Nanobody variants against a Treponema helix-turn-helix domain protein

Target, a helix-turn-helix domain protein from Treponema: MCMQTLRQQFIQNLKFFRKQKGMRQLDLALEIGKSSNYINSIENGKYFPSPETIESIARSLGIEPVRLFVKCEESEKEKIAENVISIEETLRSEVLESIQKAFSKIKNA

Starting nanobody (VHH), numbered sequentially along the chain: EVQLVESGGGLVKPGGSLRLSCAASGFTFSSFDMAWFRQAPGKEREFVSAISIGGRTGYVDSVKGRFTISRDNAKNSLYLQMNSLRAEDTAVYYCAADDSDIDKGEVSYYWGQGTLVTVSS

Here is the predicted structure of the unmutated complex.
């Protein structure tokens, strides 16, 4: 069960997308003309940025701003599940060598 | 002993140029992200520019296109070329070495003593 406030959802998503792009806090700060302290304050919950800054952050991360507000439950499910409902076993690798690849089932909806 | 010593400040007319230098010692300069901050009378210290260990740079909007940050790792030196100076650029400029720990989410800087830049008619 994910019980996060809007601010917590934003922070979690910000960290996720920044790290996914291989960016340190300083790297993101450089992109938007701020100090690393500024990004650190946002990620530690000490400051919540203005709408203009949120748009700049999203632009720097190469994402739509709305993705910074995706609910944690959806974010967790979507990253793996993608509504696959075990569909990716669609193509069992031939047992050419009897190789069985683990596949992630995203269930638990 | 970490030491950062700024120089190159002074009095300059609007539209003029100055080049600030920061001599660093007491740490492996090439391993630190570096920055310039400034503090105008009666205001809080504010970010001006930063340069990463990989050479990427960033600037506060008010100085973009006018200021250029650079570093010379062989000389353990950080520079700020300031062109088209305006009265609002008047401040004490500080060299900073970024000792922040991203994994712990902590921000920490080593600071120099500052050099005064006055832009006046």

All structures and effects on binding described here are computed predictions, and none has been measured.

1. Q: How would V107I, in the binder's CDR3 loop, change its engagement with the target? A: It is predicted to weaken engagement. Isoleucine adds one carbon to valine's branched, nonpolar side chain. Neither the starting nanobody nor the variant can be placed reliably on the target, so no contacts explain the decline. The starting design remains the parent sequence, on which the next replacement is made.

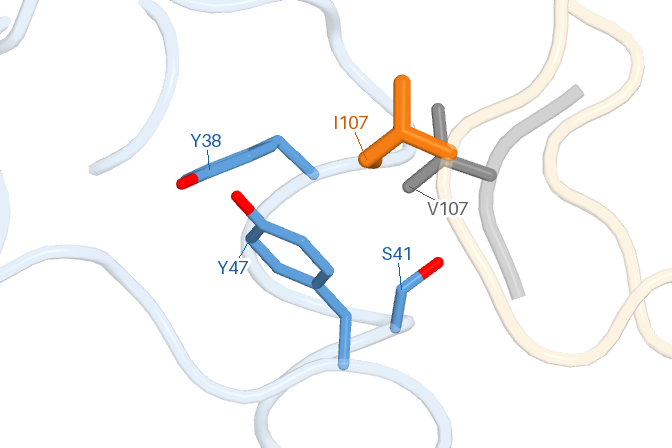
V107I near target Tyr38, Ser41 and Tyr47, with the old binder laid onto the new pose, the old side chain gray, the new one orange and target residues blue. Throughout, dashed lines are the polar contacts of just the one model drawn; the text counts only contacts that most of the models share.

2. Q: Is the I102L variant a poorer binder of the target than the parent sequence? A: No, it is predicted to be about equivalent. This CDR3 replacement moves a branch point while keeping the side chain's size and hydrocarbon character. The binding mode is uncertain with either isomer, and leucine is not adopted.

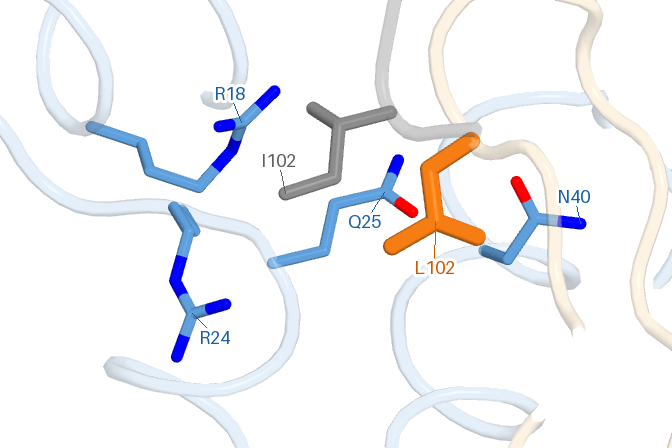
I102L shown with target Arg18, Arg24, Gln25 and Asn40.

3. Q: What happens to binding if we go with I102D? A: Predicted binding improves. The complex now takes on a well-defined arrangement, in which binder Asp102 forms a salt bridge with target Arg18, hydrogen-bonds to the backbone of target Gln25 and rests against that residue. A carboxylate probably suits this polar patch because it can accept hydrogen bonds, which the isoleucine and leucine side chains cannot. I102D joins the parent sequence.

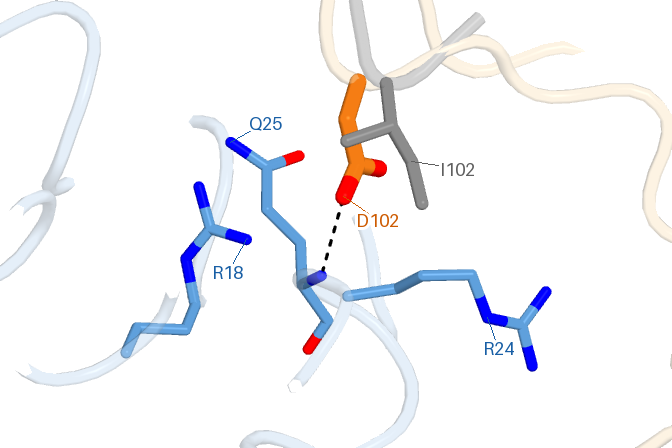
I102D shown with target Arg18, Arg24 and Gln25.

4. Q: Is D33E expected to be affinity-enhancing or affinity-reducing? A: It is expected to be strongly reducing. Asp33, in the binder's CDR1, makes a salt bridge with target Arg24 and lies against target Leu26. Glutamate keeps the charge but extends it by one methylene, and the variant has no dependable placement on the target. This suggests that the reach of the acid matters here. Asp33 stays.

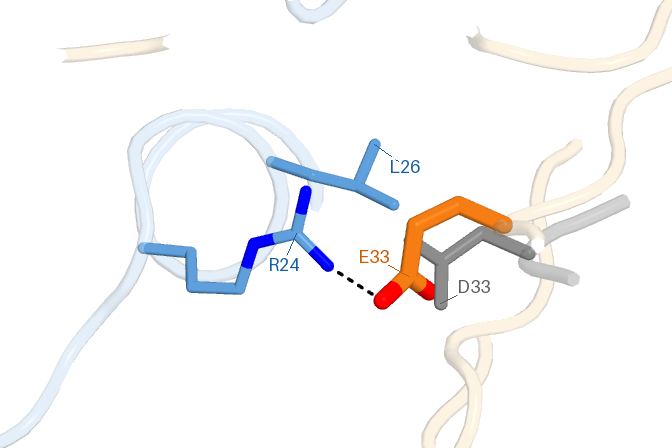
D33E shown with target Arg24 and Leu26.

5. Q: Hypothetically, would D33Y make this binder worse at binding the target or better? A: Worse, according to the prediction. Tyrosine is bulky and neutral, so it cannot reproduce the salt bridge to target Arg24, and the binding mode becomes uncertain. Together with the glutamate result, this points to a need for a short side chain, probably an acidic one. The parent sequence is unchanged.

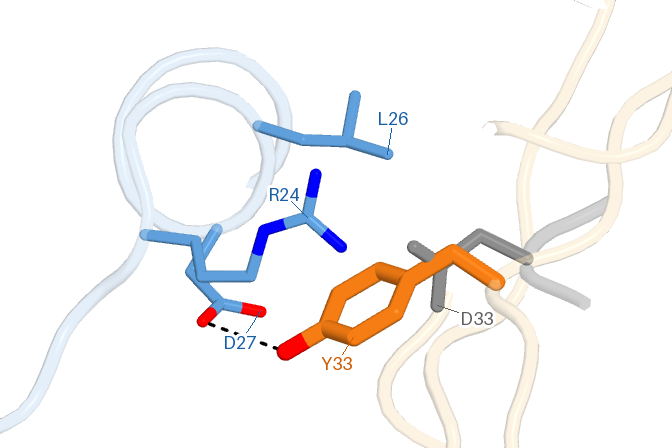
D33Y shown with target Arg24, Leu26 and Asp27.

6. Q: Does V107F favor or disfavor binding to the target? A: It disfavors predicted binding. In the parent sequence, Val107 of CDR3 nestles against target Asn37 and Asn40, both in a helix. With phenylalanine, no reliable complex emerges. The helix surface may leave room for a compact side chain but too little for a ring, so valine is retained.

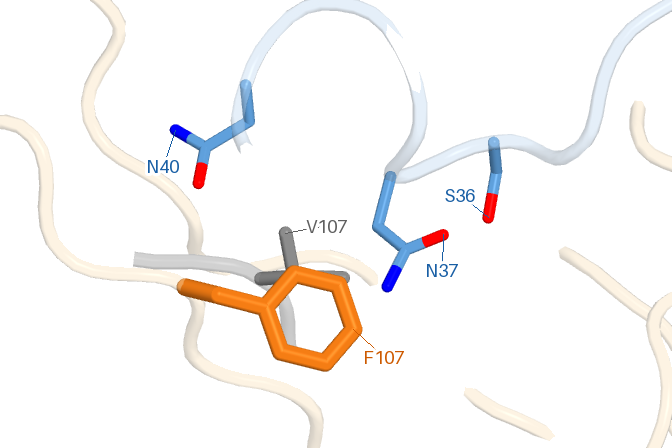
V107F shown with target Ser36, Asn37 and Asn40.

7. Q: How would V107Y change the binder's engagement with the target? A: It greatly weakens the modelled engagement. A tyrosine hydroxyl could in principle hydrogen-bond to target Asn37 or Asn40, which valine touches, yet the binder loses its defined position. Isoleucine, phenylalanine and tyrosine are all larger than valine and all fare worse, making bulk a plausible common cause, although isoleucine was tried before any pose was established. Val107 stays.

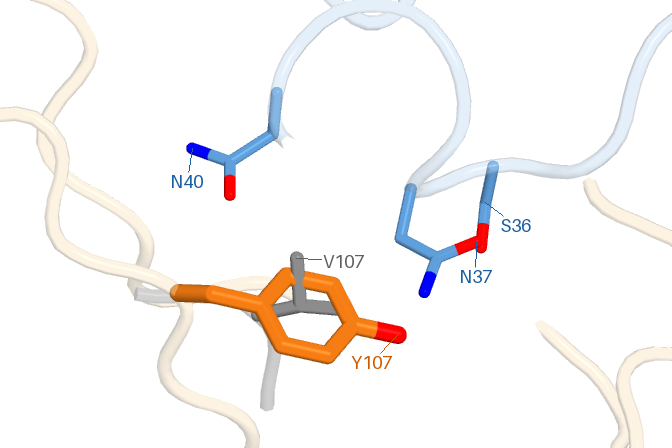
V107Y shown with target Ser36, Asn37 and Asn40.

8. Q: Is the D102Y variant a poorer binder than the parent sequence? A: No, its computed binding is about the same. Binder Tyr102 gives up the salt bridge to target Arg18 and the hydrogen bond to the Gln25 backbone. It still leans on Gln25, however, and both touches and hydrogen-bonds to target Ser36, while binder Arg56 gains packing against target Asp27. The new contacts appear to offset the lost ones. With no clear gain, Asp102 is kept.

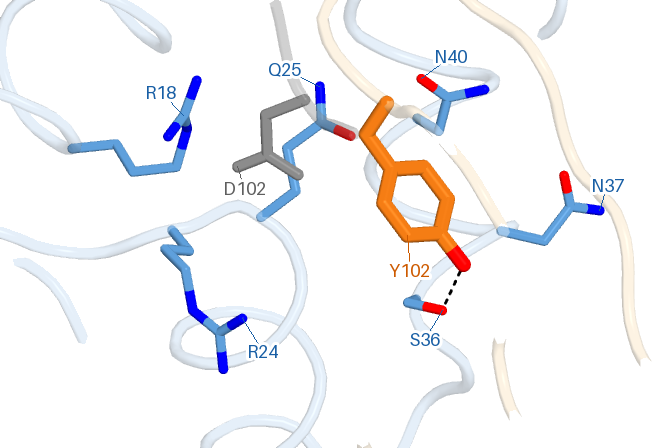
D102Y shown with target Arg18, Arg24, Gln25, Ser36, Asn37 and Asn40.

9. Q: What happens to binding with R56Y? A: It is predicted to get much weaker. Arg56, in the binder's CDR2, forms salt bridges with target Asp27 and Glu31, which lie about one helical turn apart. Tyrosine has no positive charge to offer this acidic pair, and the variant cannot be placed with confidence. The charge pairing is likely an important anchor, and Arg56 remains.

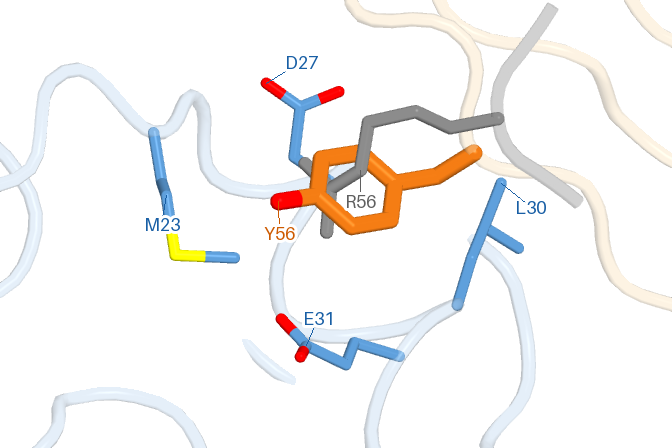
R56Y shown with target Met23, Asp27, Leu30 and Glu31.

10. Q: Is D102H expected to enhance or reduce affinity? A: It is expected to do neither. Binder His102 lacks aspartate's salt bridge to target Arg18, but it sits against target Gln25 and hydrogen-bonds to it. Aspartate, tyrosine and histidine thus perform alike, which suggests that this position needs contact with Gln25 and a hydrogen-bonding group more than a negative charge. The parent sequence keeps Asp102.

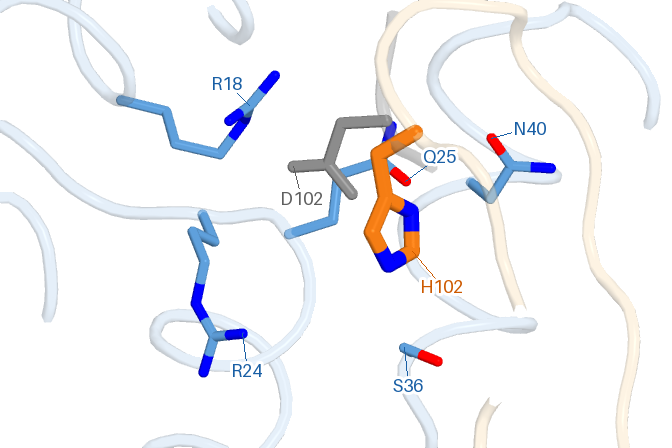
D102H shown with target Arg18, Arg24, Gln25, Ser36 and Asn40.

11. Q: Would G58Y make this binder worse at binding the target or better? A: It is predicted to be worse. Gly58, in the binder's CDR2, only grazes target Leu30. An aromatic ring might seem a good partner for that leucine, but the variant has no well-defined binding mode. There may be too little space, or the backbone may rely on glycine's flexibility. The replacement is dropped.

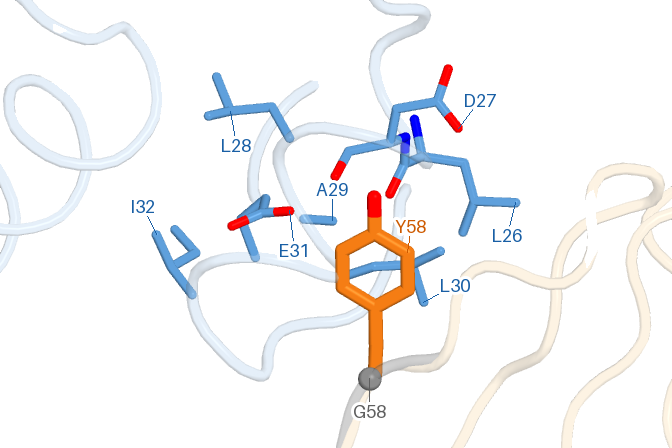
G58Y, with the variant laid onto the earlier design's pose, beside target residues Leu26 through Ile32.

12. Q: Does D98E favor or disfavor binding? A: It strongly favors binding in the prediction. Asp98 in the binder's CDR3 hydrogen-bonds to target Ser36, and Glu98 keeps that bond with a longer side chain. The new contact lies further along the loop, where the backbone of binder Lys104 hydrogen-bonds to target Asn40. The extra reach may let CDR3 settle more favorably against the helix while still holding Ser36. D98E is carried forward alongside I102D.

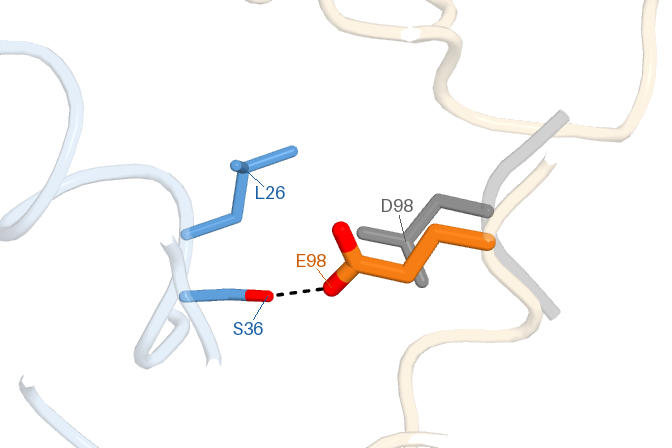
D98E shown with target Leu26 and Ser36.

13. Q: How would A50L change engagement with the target? A: Predicted engagement weakens sharply. Ala50 in the binder's CDR2 makes only glancing contact with target Leu26 and Leu30. Leucine presses against both, and binder Arg56 gains packing against target Asp27 and Leu30. These added contacts do not explain the decline, though crowding is one possibility. Ala50 stays.

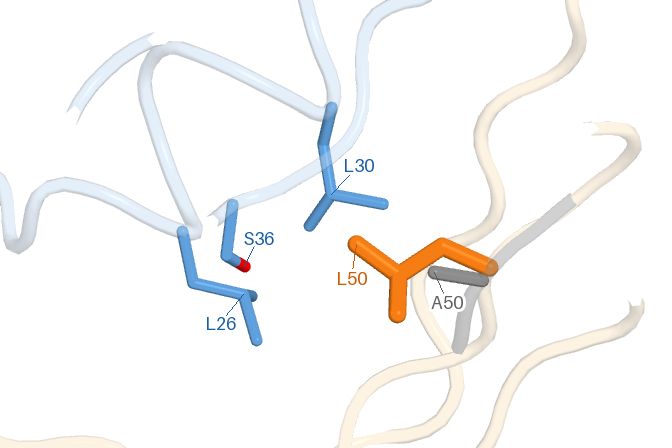
A50L shown with target Leu26, Leu30 and Ser36.

14. Q: Is the T57D variant a poorer binder than the parent sequence? A: No, it is modelled as roughly equivalent. Threonine and aspartate at this CDR2 position each just brush target Leu30, and the neighboring binder Arg56 picks up contact with that leucine. The new charge forms no salt bridge with the target, consistent with a peripheral position. Thr57 is retained.

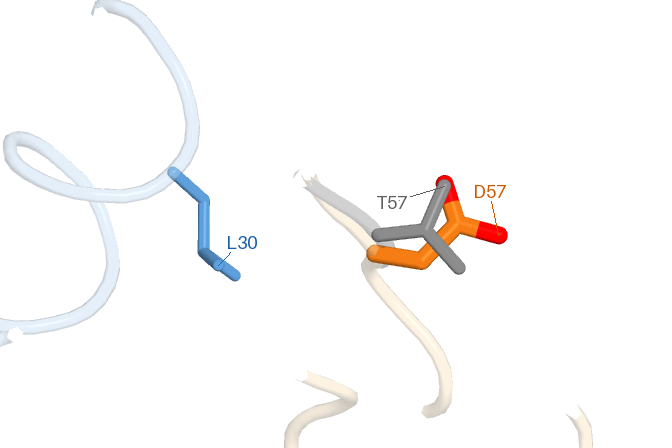
T57D shown with target Leu30.

15. Q: What happens to binding if we go with Y109W? A: Computed binding becomes much weaker. Tyr109 in the binder's CDR3 skims target Ser35, Ser36 and Asn37, whereas tryptophan hydrogen-bonds to Asn37. Binder Arg56 also gains packing against target Asp27 and Leu30, and the binder's Gly105 backbone bonds to target Asn44. However, binder Asp102 loses both its packing against target Gln25 and its hydrogen bond to that residue's backbone. The larger ring may shift CDR3 at the expense of these more valuable contacts. Tyr109 stays.

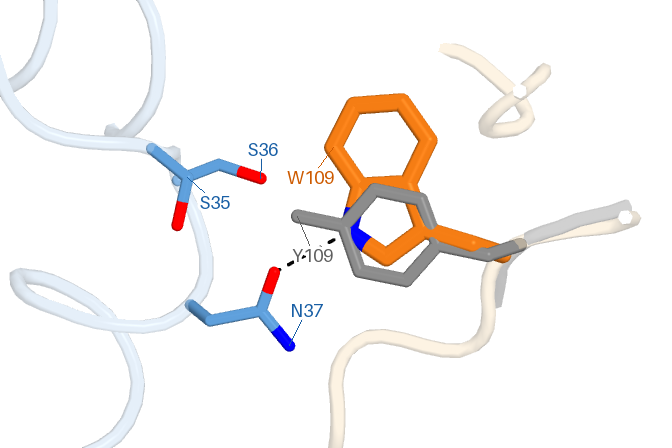
Y109W shown with target Ser35, Ser36 and Asn37.

16. Q: Is G105S expected to be affinity-enhancing or affinity-reducing? A: It is expected to be enhancing. Glycine and serine at this CDR3 position make the same backbone hydrogen bond to target Lys46. New hydrogen bonds appear nearby, from the backbone of binder Asp102 to target Gln25 and from that of binder Lys104 to target Asn44. Serine is less flexible than glycine and may steady the loop in a shape that presents these backbone groups well. G105S enters the parent sequence.

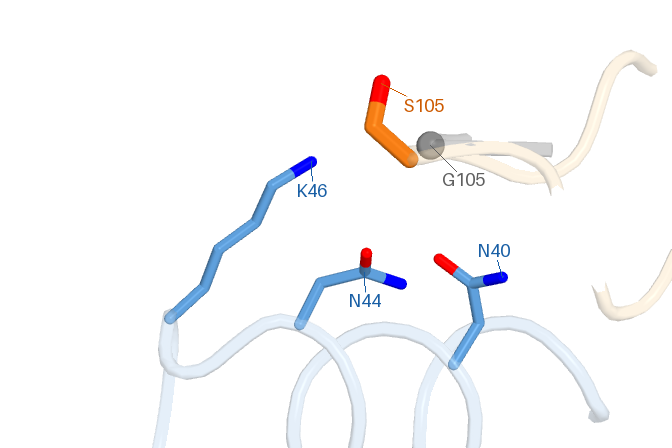
G105S shown with target Asn40, Asn44 and Lys46.

17. Q: With Glu98 and Ser105 now in the binder, would G58Y make binding worse or better? A: Much worse, by prediction. Binder Gly58 still has only marginal contact with target Leu30, and tyrosine again leaves the complex without a reliable arrangement. A decline in both backgrounds suggests a local problem in CDR2 that the CDR3 replacements do not relieve. Gly58 is kept.

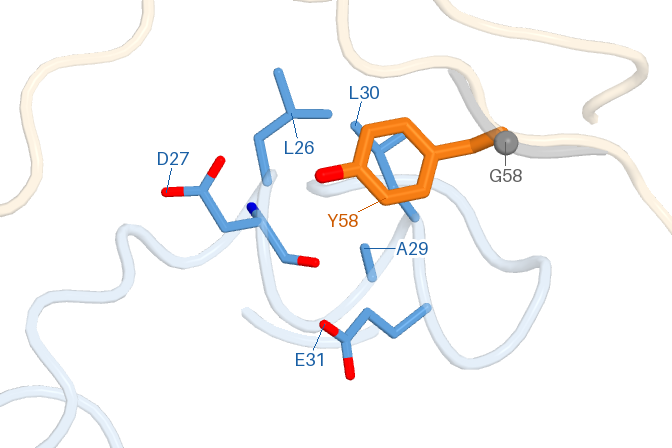
G58Y, with the variant laid onto the earlier design's pose, beside target Leu26, Asp27, Ala29, Leu30 and Glu31.

18. Q: Does S105D favor or disfavor binding to the target? A: It is predicted to do neither. Binder Asp105 keeps the backbone hydrogen bond to target Lys46, but its carboxylate forms no salt bridge with that lysine. The similar results for serine and aspartate fit the idea that this position acts through backbone shape, which either residue restricts more than glycine does. Ser105 remains.

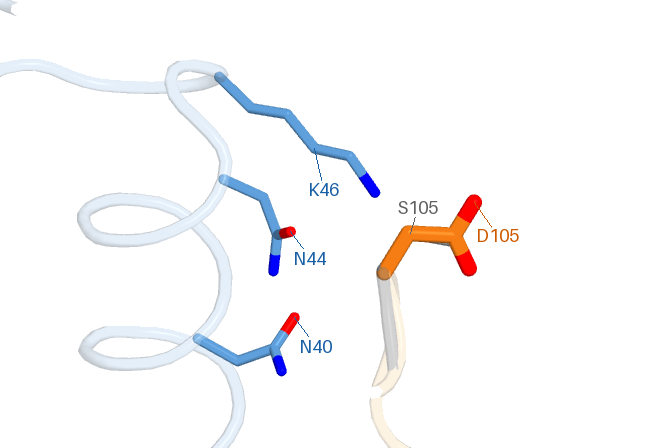
S105D shown with target Asn40, Asn44 and Lys46.

The best design in the series carries D98E, I102D and G105S, and is predicted to bind far better than the start, with a confidently modelled interface.

Its sequence is: EVQLVESGGGLVKPGGSLRLSCAASGFTFSSFDMAWFRQAPGKEREFVSAISIGGRTGYVDSVKGRFTISRDNAKNSLYLQMNSLRAEDTAVYYCAAEDSDDDKSEVSYYWGQGTLVTVSS

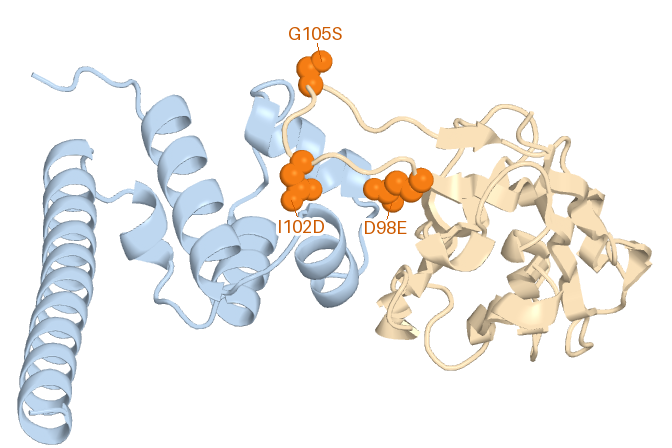
The whole final complex, with the target pale blue, the binder pale orange and the side chains that differ from the start as orange spheres.

For this target, the predictions favor a binder that matches the charges around the target's Arg24 to Glu31 stretch. Binder position 33 calls for a short acid, aspartate, to pair with target Arg24 and lie against Leu26. Position 56 calls for a positive side chain, here arginine, to bridge target Asp27 and Glu31. In the final model, the binder's framework residues Phe37 and Phe47 also cover the target loop from Gly33 to Ser35, though neither was varied.

In CDR3, the predictions favor glutamate over aspartate at 98, facing target Ser36, and a hydrogen-bonding side chain at 102, beside target Gln25. Aspartate at 102 also pairs with target Arg18, but tyrosine and histidine do about as well where tested. Serine or aspartate is preferred to glycine at 105, within a binder segment from 104 to 106 whose backbone hydrogen-bonds to target Asn40, Asn44 and Lys46. A compact valine at 107 fits against target Ser36, Asn37 and Asn40.

The predictions argue against a purely aliphatic side chain at binder position 102, a longer one at 33, and trading the arginine at 56 for a neutral ring. They also disfavor added bulk at 50, 58, 107 and 109, even where it creates new contacts with the target.